Side-chain requirements for an antibody Fv against a DUF86 protein

The site considered here, on a DUF86 domain-containing protein from Rhizobiaceae, mixes nonpolar side chains with charged and polar ones across helices and an adjoining loop. A binder must therefore cover hydrophobic surface without stranding polar groups away from water. All structures and effects on binding described here come from computation, not experiment.

Target sequence: MTADRLAGYIAQMNEAALKASDFLSGMGYDAFAADERTQMAVGMTLVLIGDAAARIMQHYPDFPVEHPEIPWNKIKGMRNVVVHDYYELDLPVVFETVQKALPDLVIQLDALRHWRPQGE

Starting Fv: VH: QLQLQESGPGLVKPSETLTLTCTVSGGSVNEPYEWWVWIRQPPGKGLEWIGHIGSVEFTVYNPSLKSRVTVSVDTSKNQFSLKLNSVAATDTALYYCARLIVDFDLAAFDIWGQGTLVTVSS VL: QSALTQPASVSGSPGQSITISCTGTSSDVMNERFISWYQQHPGKAPELMIYKASERPSGVSDRFSGSKSGNTASLTISGLQAEDEADYYCSSKLKNSPLVFGGGTKLTVL

Backbone model:
């Protein structure tokens, strides 16, 4: 796996996190809970974030060790946003994730856009 | 080490409002994926979830109690509170506060207070 | 009145294994990620014994194990000891529902 693929996964996480925040912008929980279109759009962004984190952990296992400030296992867990036994989103956890967890993640990912392995 | 301590009156008269406070030490009430919960247990009976509040002050209540219950958080005091209106003898119980760890991968009450007995009596 | 059904009591002799069940109705579907078990001794607060249906927190004896099959979770205690005599509660998030507790099971060690 090349450094270009790693940068691609990081970009995917960052872009999806920004979209999730944008989709929920100005929306309280009751409005979110009544808006199935927004729920599905945000849910997909979390799947994309979690999938990218999972691939980084699998194919670049040293990178999470070098960046422990990022909660890799919790982010990977975002791909489980649909509870498969009843095919529904965990709306309170989704809402909290977008409002509290994703803003910090965007800051952390922005800091990584200049990351380079030593000697490159 | 995170610890929870309930405080409030042990005796409340019928039709009045019960107010309990839980003080959180060794941690913060304002962390994502950590929800703050009230649970009660009538004498000789099982555990009953009352309601909880998350870090974005999102609240969820037991439908059977929803019309009478409010849970709130005070981040400046690192506390969360229960308000139960119009109490009756059936609200006599041991009241616990607890931390619920909840994300996409788990939900569990990992830390509990010692509980405080509230008796509703004339 | 709980959506999660537990037997009211179970009993066993020291050294035996016992299993406590926790079953949701057809409309109260559990997911293994959200299933947890609690032990409560008389006069004490409940204590987390199992989460994610089968995981033990640090400090919980490996005599305690958990599983899920269909819409039934099970707590198994092997090598039963006198101090295991307590009340046991399951808990789970359910489809479109807040977290609920089972009715509780009193374990007696004979």

Numbering is sequential along each chain, and binder residues are marked heavy or light. Each variant is built on and compared with the incumbent, the best design so far.

1. Heavy G54R replaces a CDR-H2 glycine that grazes target E96. With arginine in place, the binder is predicted to bind far worse, and no reliable complex emerges. The position probably lacks room for a long side chain.

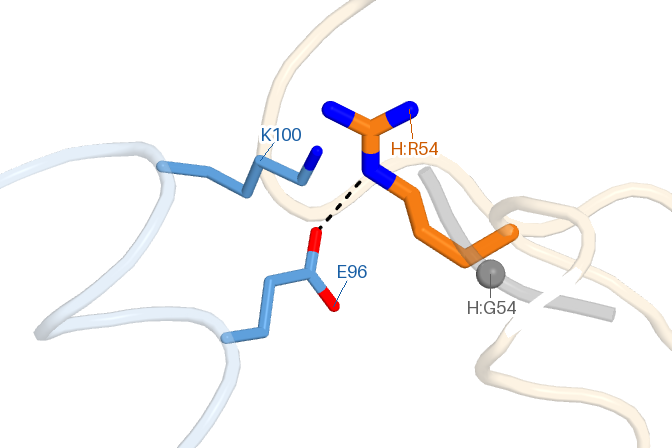
Heavy G54R is shown near target E96 and K100, with the old residue gray, the new one orange and the target's residues blue. These views use one predicted model apiece and draw its polar contacts as dashes; only those that persist from model to model count as bonds in the text.

2. Heavy F104T replaces a CDR-H3 ring lodged among target L46, G77, M78, N80, V81, V93, V94 and T97, while light N96Y alters a CDR-L3 residue without steady contact. The variant is predicted to underperform the incumbent severely and cannot be placed reliably. Threonine may underfill this largely nonpolar pocket, although the two substitutions cannot be separated.

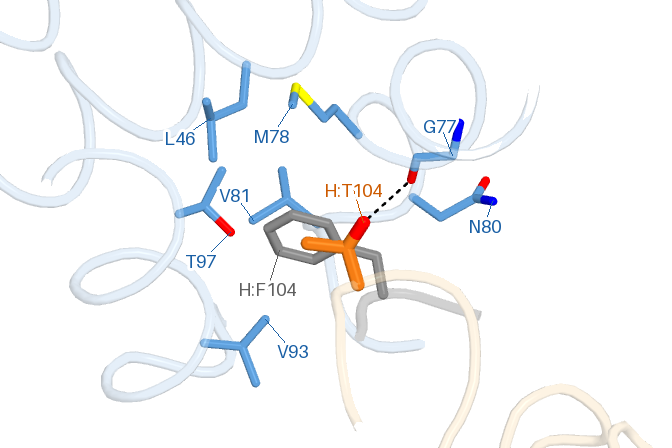
Heavy F104T is shown among target L46, G77, M78, N80, V81, V93 and T97.

3. Heavy F58P removes a CDR-H2 ring lying against target Y29 and P92, and light M30L changes a CDR-L1 residue that brushes target D85. The pair seems to do little to predicted binding. Proline keeps only target Y29, while leucine stays marginal. Gains elsewhere, including a salt bridge from light K95 to target E88, may offset the losses.

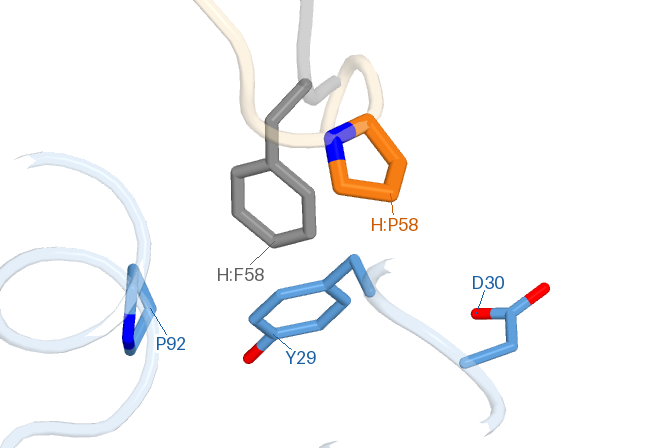
Heavy F58P is shown beside target Y29, D30 and P92.

4. Heavy Y33L replaces a CDR-H1 tyrosine that contacts target K74, V93 and A101 and hydrogen-bonds to E96 and T97; heavy F58T replaces the ring against target Y29 and P92. The binder is expected to bind about equally well. Leucine makes only glancing contacts, while threonine keeps both partners. New contacts from heavy V60 and V102 to target P92 and V93 may compensate.

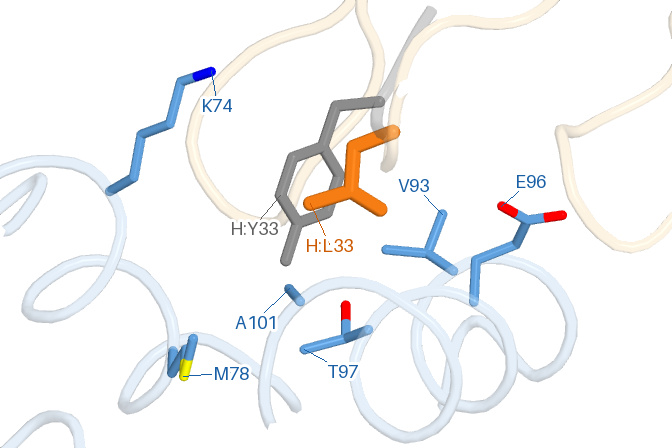
Heavy Y33L is shown with target K74, M78, V93, E96, T97 and A101.

5. Light R33Y replaces a CDR-L1 arginine hydrogen-bonded to the backbone of target N80. The variant is predicted to underperform the incumbent, which remains the starting design. Tyrosine meets target H84 instead, and light N31 loses its contact with target V83 and its hydrogen bond to D85, suggesting that the ring unsettles the loop.

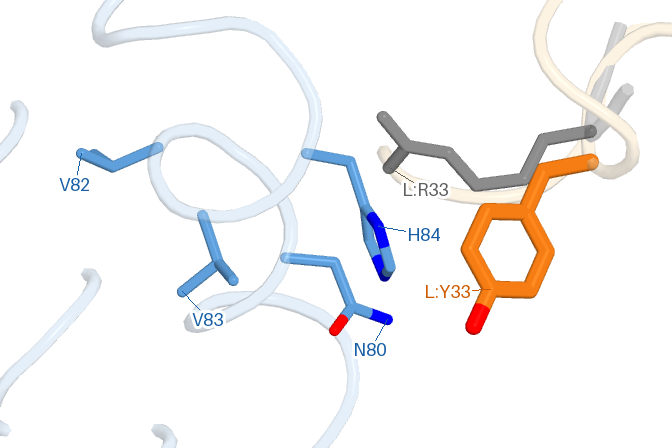
Light R33Y is shown near target N80, V82, V83 and H84.

6. Heavy P32V replaces a CDR-H1 proline resting on target E96 and K100. The change seems to help predicted binding and is carried forward. Valine keeps both contacts and reaches target A101, while light K95 gains a salt bridge to target E88. The A101 contact does not persist in later models, so release of proline's backbone constraint may also matter.

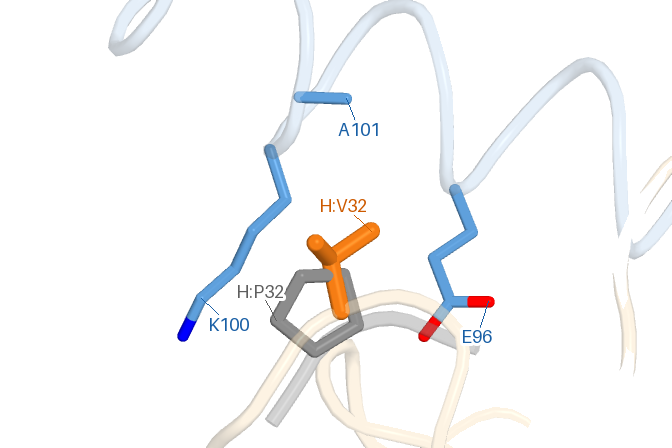
Heavy P32V is shown against target E96, K100 and A101.

7. Heavy G54R, now made on the new incumbent, again replaces the glycine beside target E96. The binder is expected to bind far worse. Arginine contacts target P92 and hydrogen-bonds to its backbone, but heavy S55, V56 and F58 each lose an interaction. Its bulk probably displaces CDR-H2.

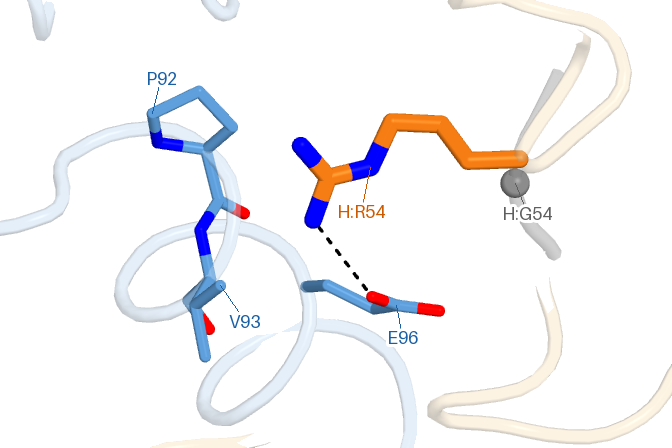
Heavy G54R is shown with target P92, V93 and E96.

8. Heavy F58I replaces the ring on target Y29 and P92, and light P98R changes a CDR-L3 residue with no persistent partner. The variant is predicted to outperform the incumbent, and both substitutions are kept. Isoleucine retains both contacts and adds target F95, while arginine finds no stable partner. A better nonpolar fit is plausible, but an indirect contribution from arginine cannot be excluded.

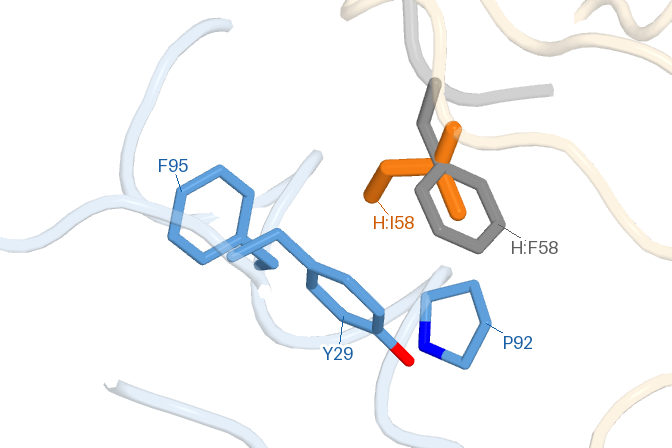
Heavy F58I is shown against target Y29, P92 and F95.

9. Heavy V102L lengthens a CDR-H3 residue that just reaches target V93, and light V29T alters a CDR-L1 residue lacking steady contact. The pair seems to help in the model and joins the incumbent. Leucine now rests against target V93, and threonine against target D85. Longer reach and a polar group near an acid are both plausible reasons, though neither is isolated.

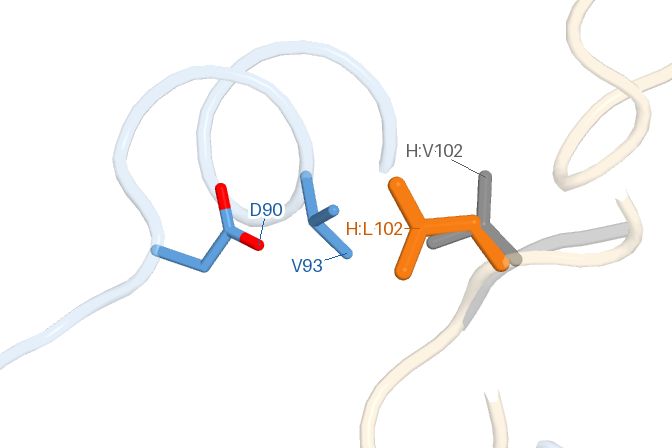
Heavy V102L is shown near target D90 and V93.

10. Light L99I changes a CDR-L3 residue that makes no lasting contact. The binder is expected to bind much as before. Isoleucine also stays off the target, which probably explains the indifference.

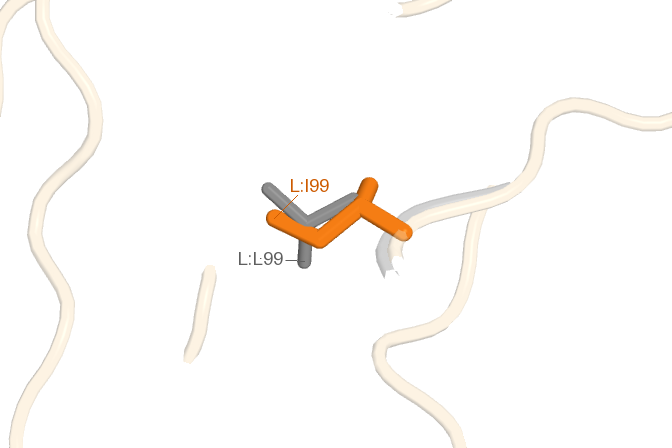
Light L99I is shown with no target residue close enough to draw.

11. Heavy V32Y enlarges the residue on target E96 and K100, and heavy F104H changes the ring in the pocket around target M78 and V81. The variant is predicted to match the incumbent. Tyrosine adds target A101; histidine loses target L46 and N80 but hydrogen-bonds to T97. A flat ring may preserve enough pocket filling where threonine does not, although the tyrosine could mask a cost.

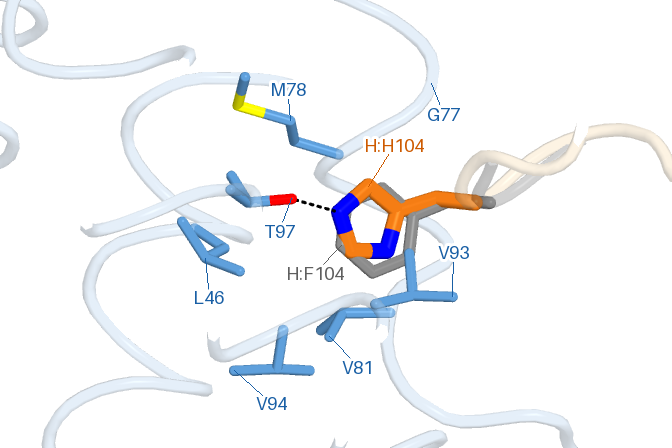
Heavy F104H is shown among target L46, G77, M78, V81, V93, V94 and T97.

12. Heavy I58V shortens the side chain touching target Y29, P92 and F95. The change seems to do nothing appreciable to computed binding. Valine keeps the same partners, so the extra carbon appears dispensable.

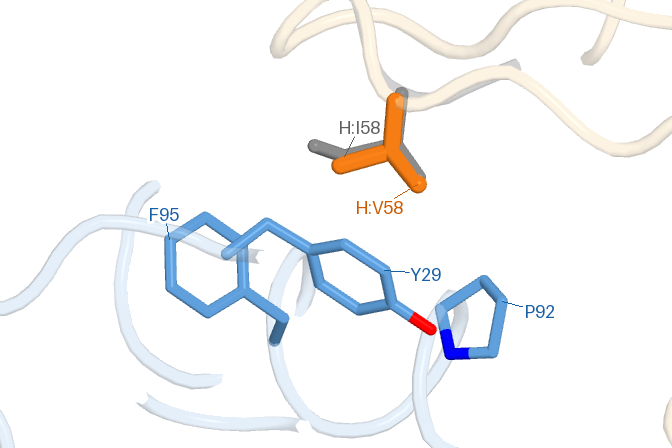
Heavy I58V is shown beside target Y29, P92 and F95.

13. Heavy N30Y replaces a CDR-H1 asparagine that hydrogen-bonds to target K100 through both backbone and side chain. The binder is predicted to bind about as well. Only the backbone bond survives, suggesting that the amide adds little.

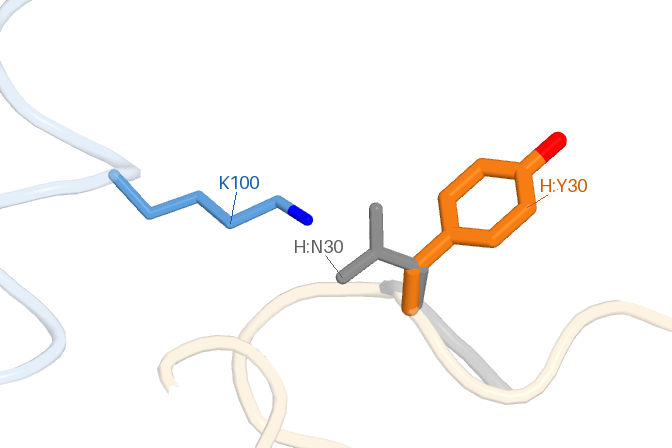
Heavy N30Y is shown near target K100.

14. Heavy W35Y replaces a CDR-H1 tryptophan that covers target P92, V93 and E96 and hydrogen-bonds to the last; light R33K replaces the arginine bonded to target N80. The variant matches the incumbent in the prediction. Tyrosine keeps only the interactions with target E96, and lysine merely skims target N80. The arginine's bond thus seems dispensable, so variant 5 may reflect ring bulk or lost charge.

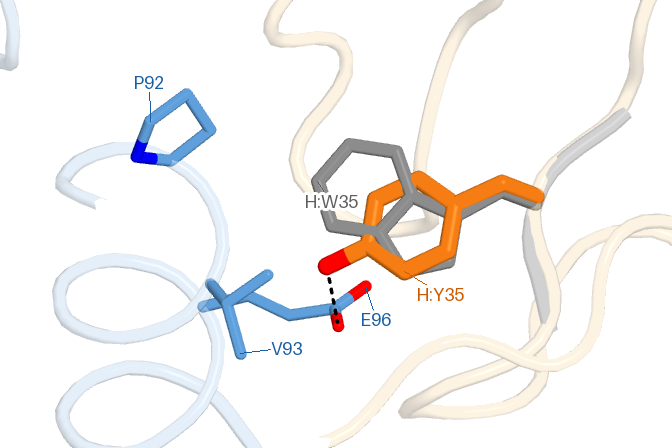
Heavy W35Y is shown with target P92, V93 and E96.

15. Heavy N30S shortens the asparagine bonded to target K100. The change seems to leave predicted binding about level. Serine, like tyrosine, retains the backbone bond, again implying that the side chain matters little.

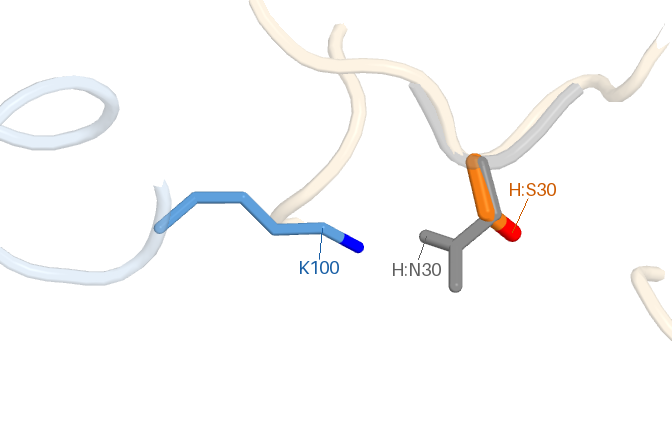
Heavy N30S is shown beside target K100.

16. Heavy V32R replaces the valine on target E96 and K100, and heavy W35R the tryptophan over target P92, V93 and E96. The binder is expected to bind worse. The arginines form salt bridges with target D104 and E96, respectively, but the tryptophan's nonpolar contacts vanish, and heavy N30 and Y33 lose hydrogen bonds. The ion pairs probably fail to repay these losses and the cost of desolvation.

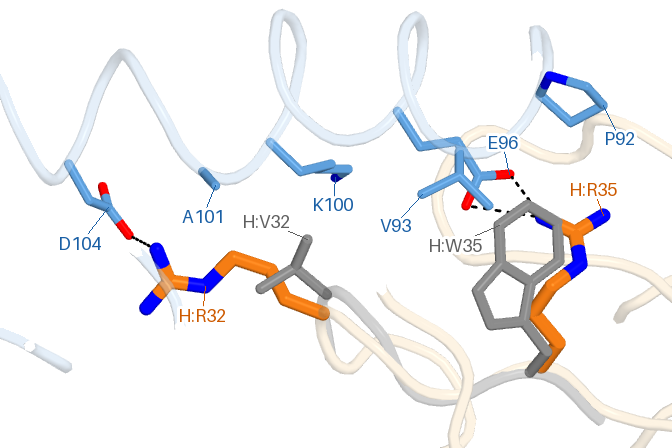
Heavy V32R and W35R are shown with target P92, V93, E96, K100, A101 and D104.

The best design is variant 9, which carries heavy P32V, F58I and V102L with light V29T and P98R. It is predicted to bind far better than the start, and its interface is modelled with confidence.

Final Fv: VH: QLQLQESGPGLVKPSETLTLTCTVSGGSVNEVYEWWVWIRQPPGKGLEWIGHIGSVEITVYNPSLKSRVTVSVDTSKNQFSLKLNSVAATDTALYYCARLILDFDLAAFDIWGQGTLVTVSS VL: QSALTQPASVSGSPGQSITISCTGTSSDTMNERFISWYQQHPGKAPELMIYKASERPSGVSDRFSGSKSGNTASLTISGLQAEDEADYYCSSKLKNSRLVFGGGTKLTVL

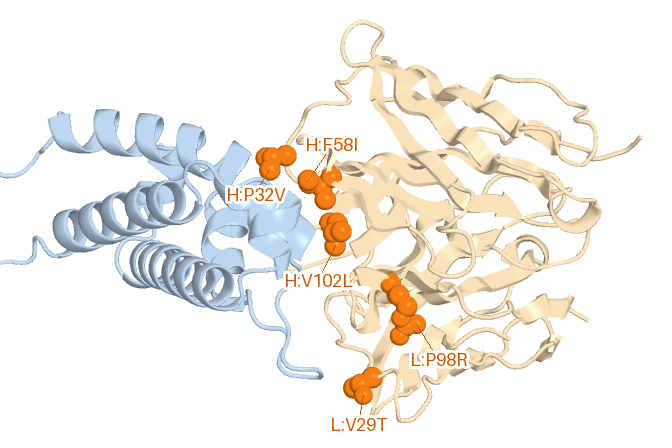
The final complex is shown with the target pale blue, the binder pale orange and side chains that differ from the start as orange spheres.

The predictions favor a ring at heavy 104, in the pocket lined by target M78, V81, V93 and V94, and an aromatic hydrogen-bond donor at heavy 35, facing target E96. Around these they favor aliphatic side chains: valine at heavy 32, isoleucine or valine at heavy 58 against target Y29, P92 and F95, and leucine at heavy 102 against target V93. Much of this evidence comes from paired substitutions.

Polar partners complete the modelled interface, although no variant tests these: heavy D103 for target K74, heavy D105 for target N80, heavy S55 for target E96, light N31 for target D85 and light K93 for target D90. Heavy 30 and light 99 appear tolerant. The predictions favor keeping glycine at heavy 54 and a flexible cation at light 33, and argue against a small polar residue at heavy 104 or paired arginines at heavy 32 and 35, even where these create salt bridges.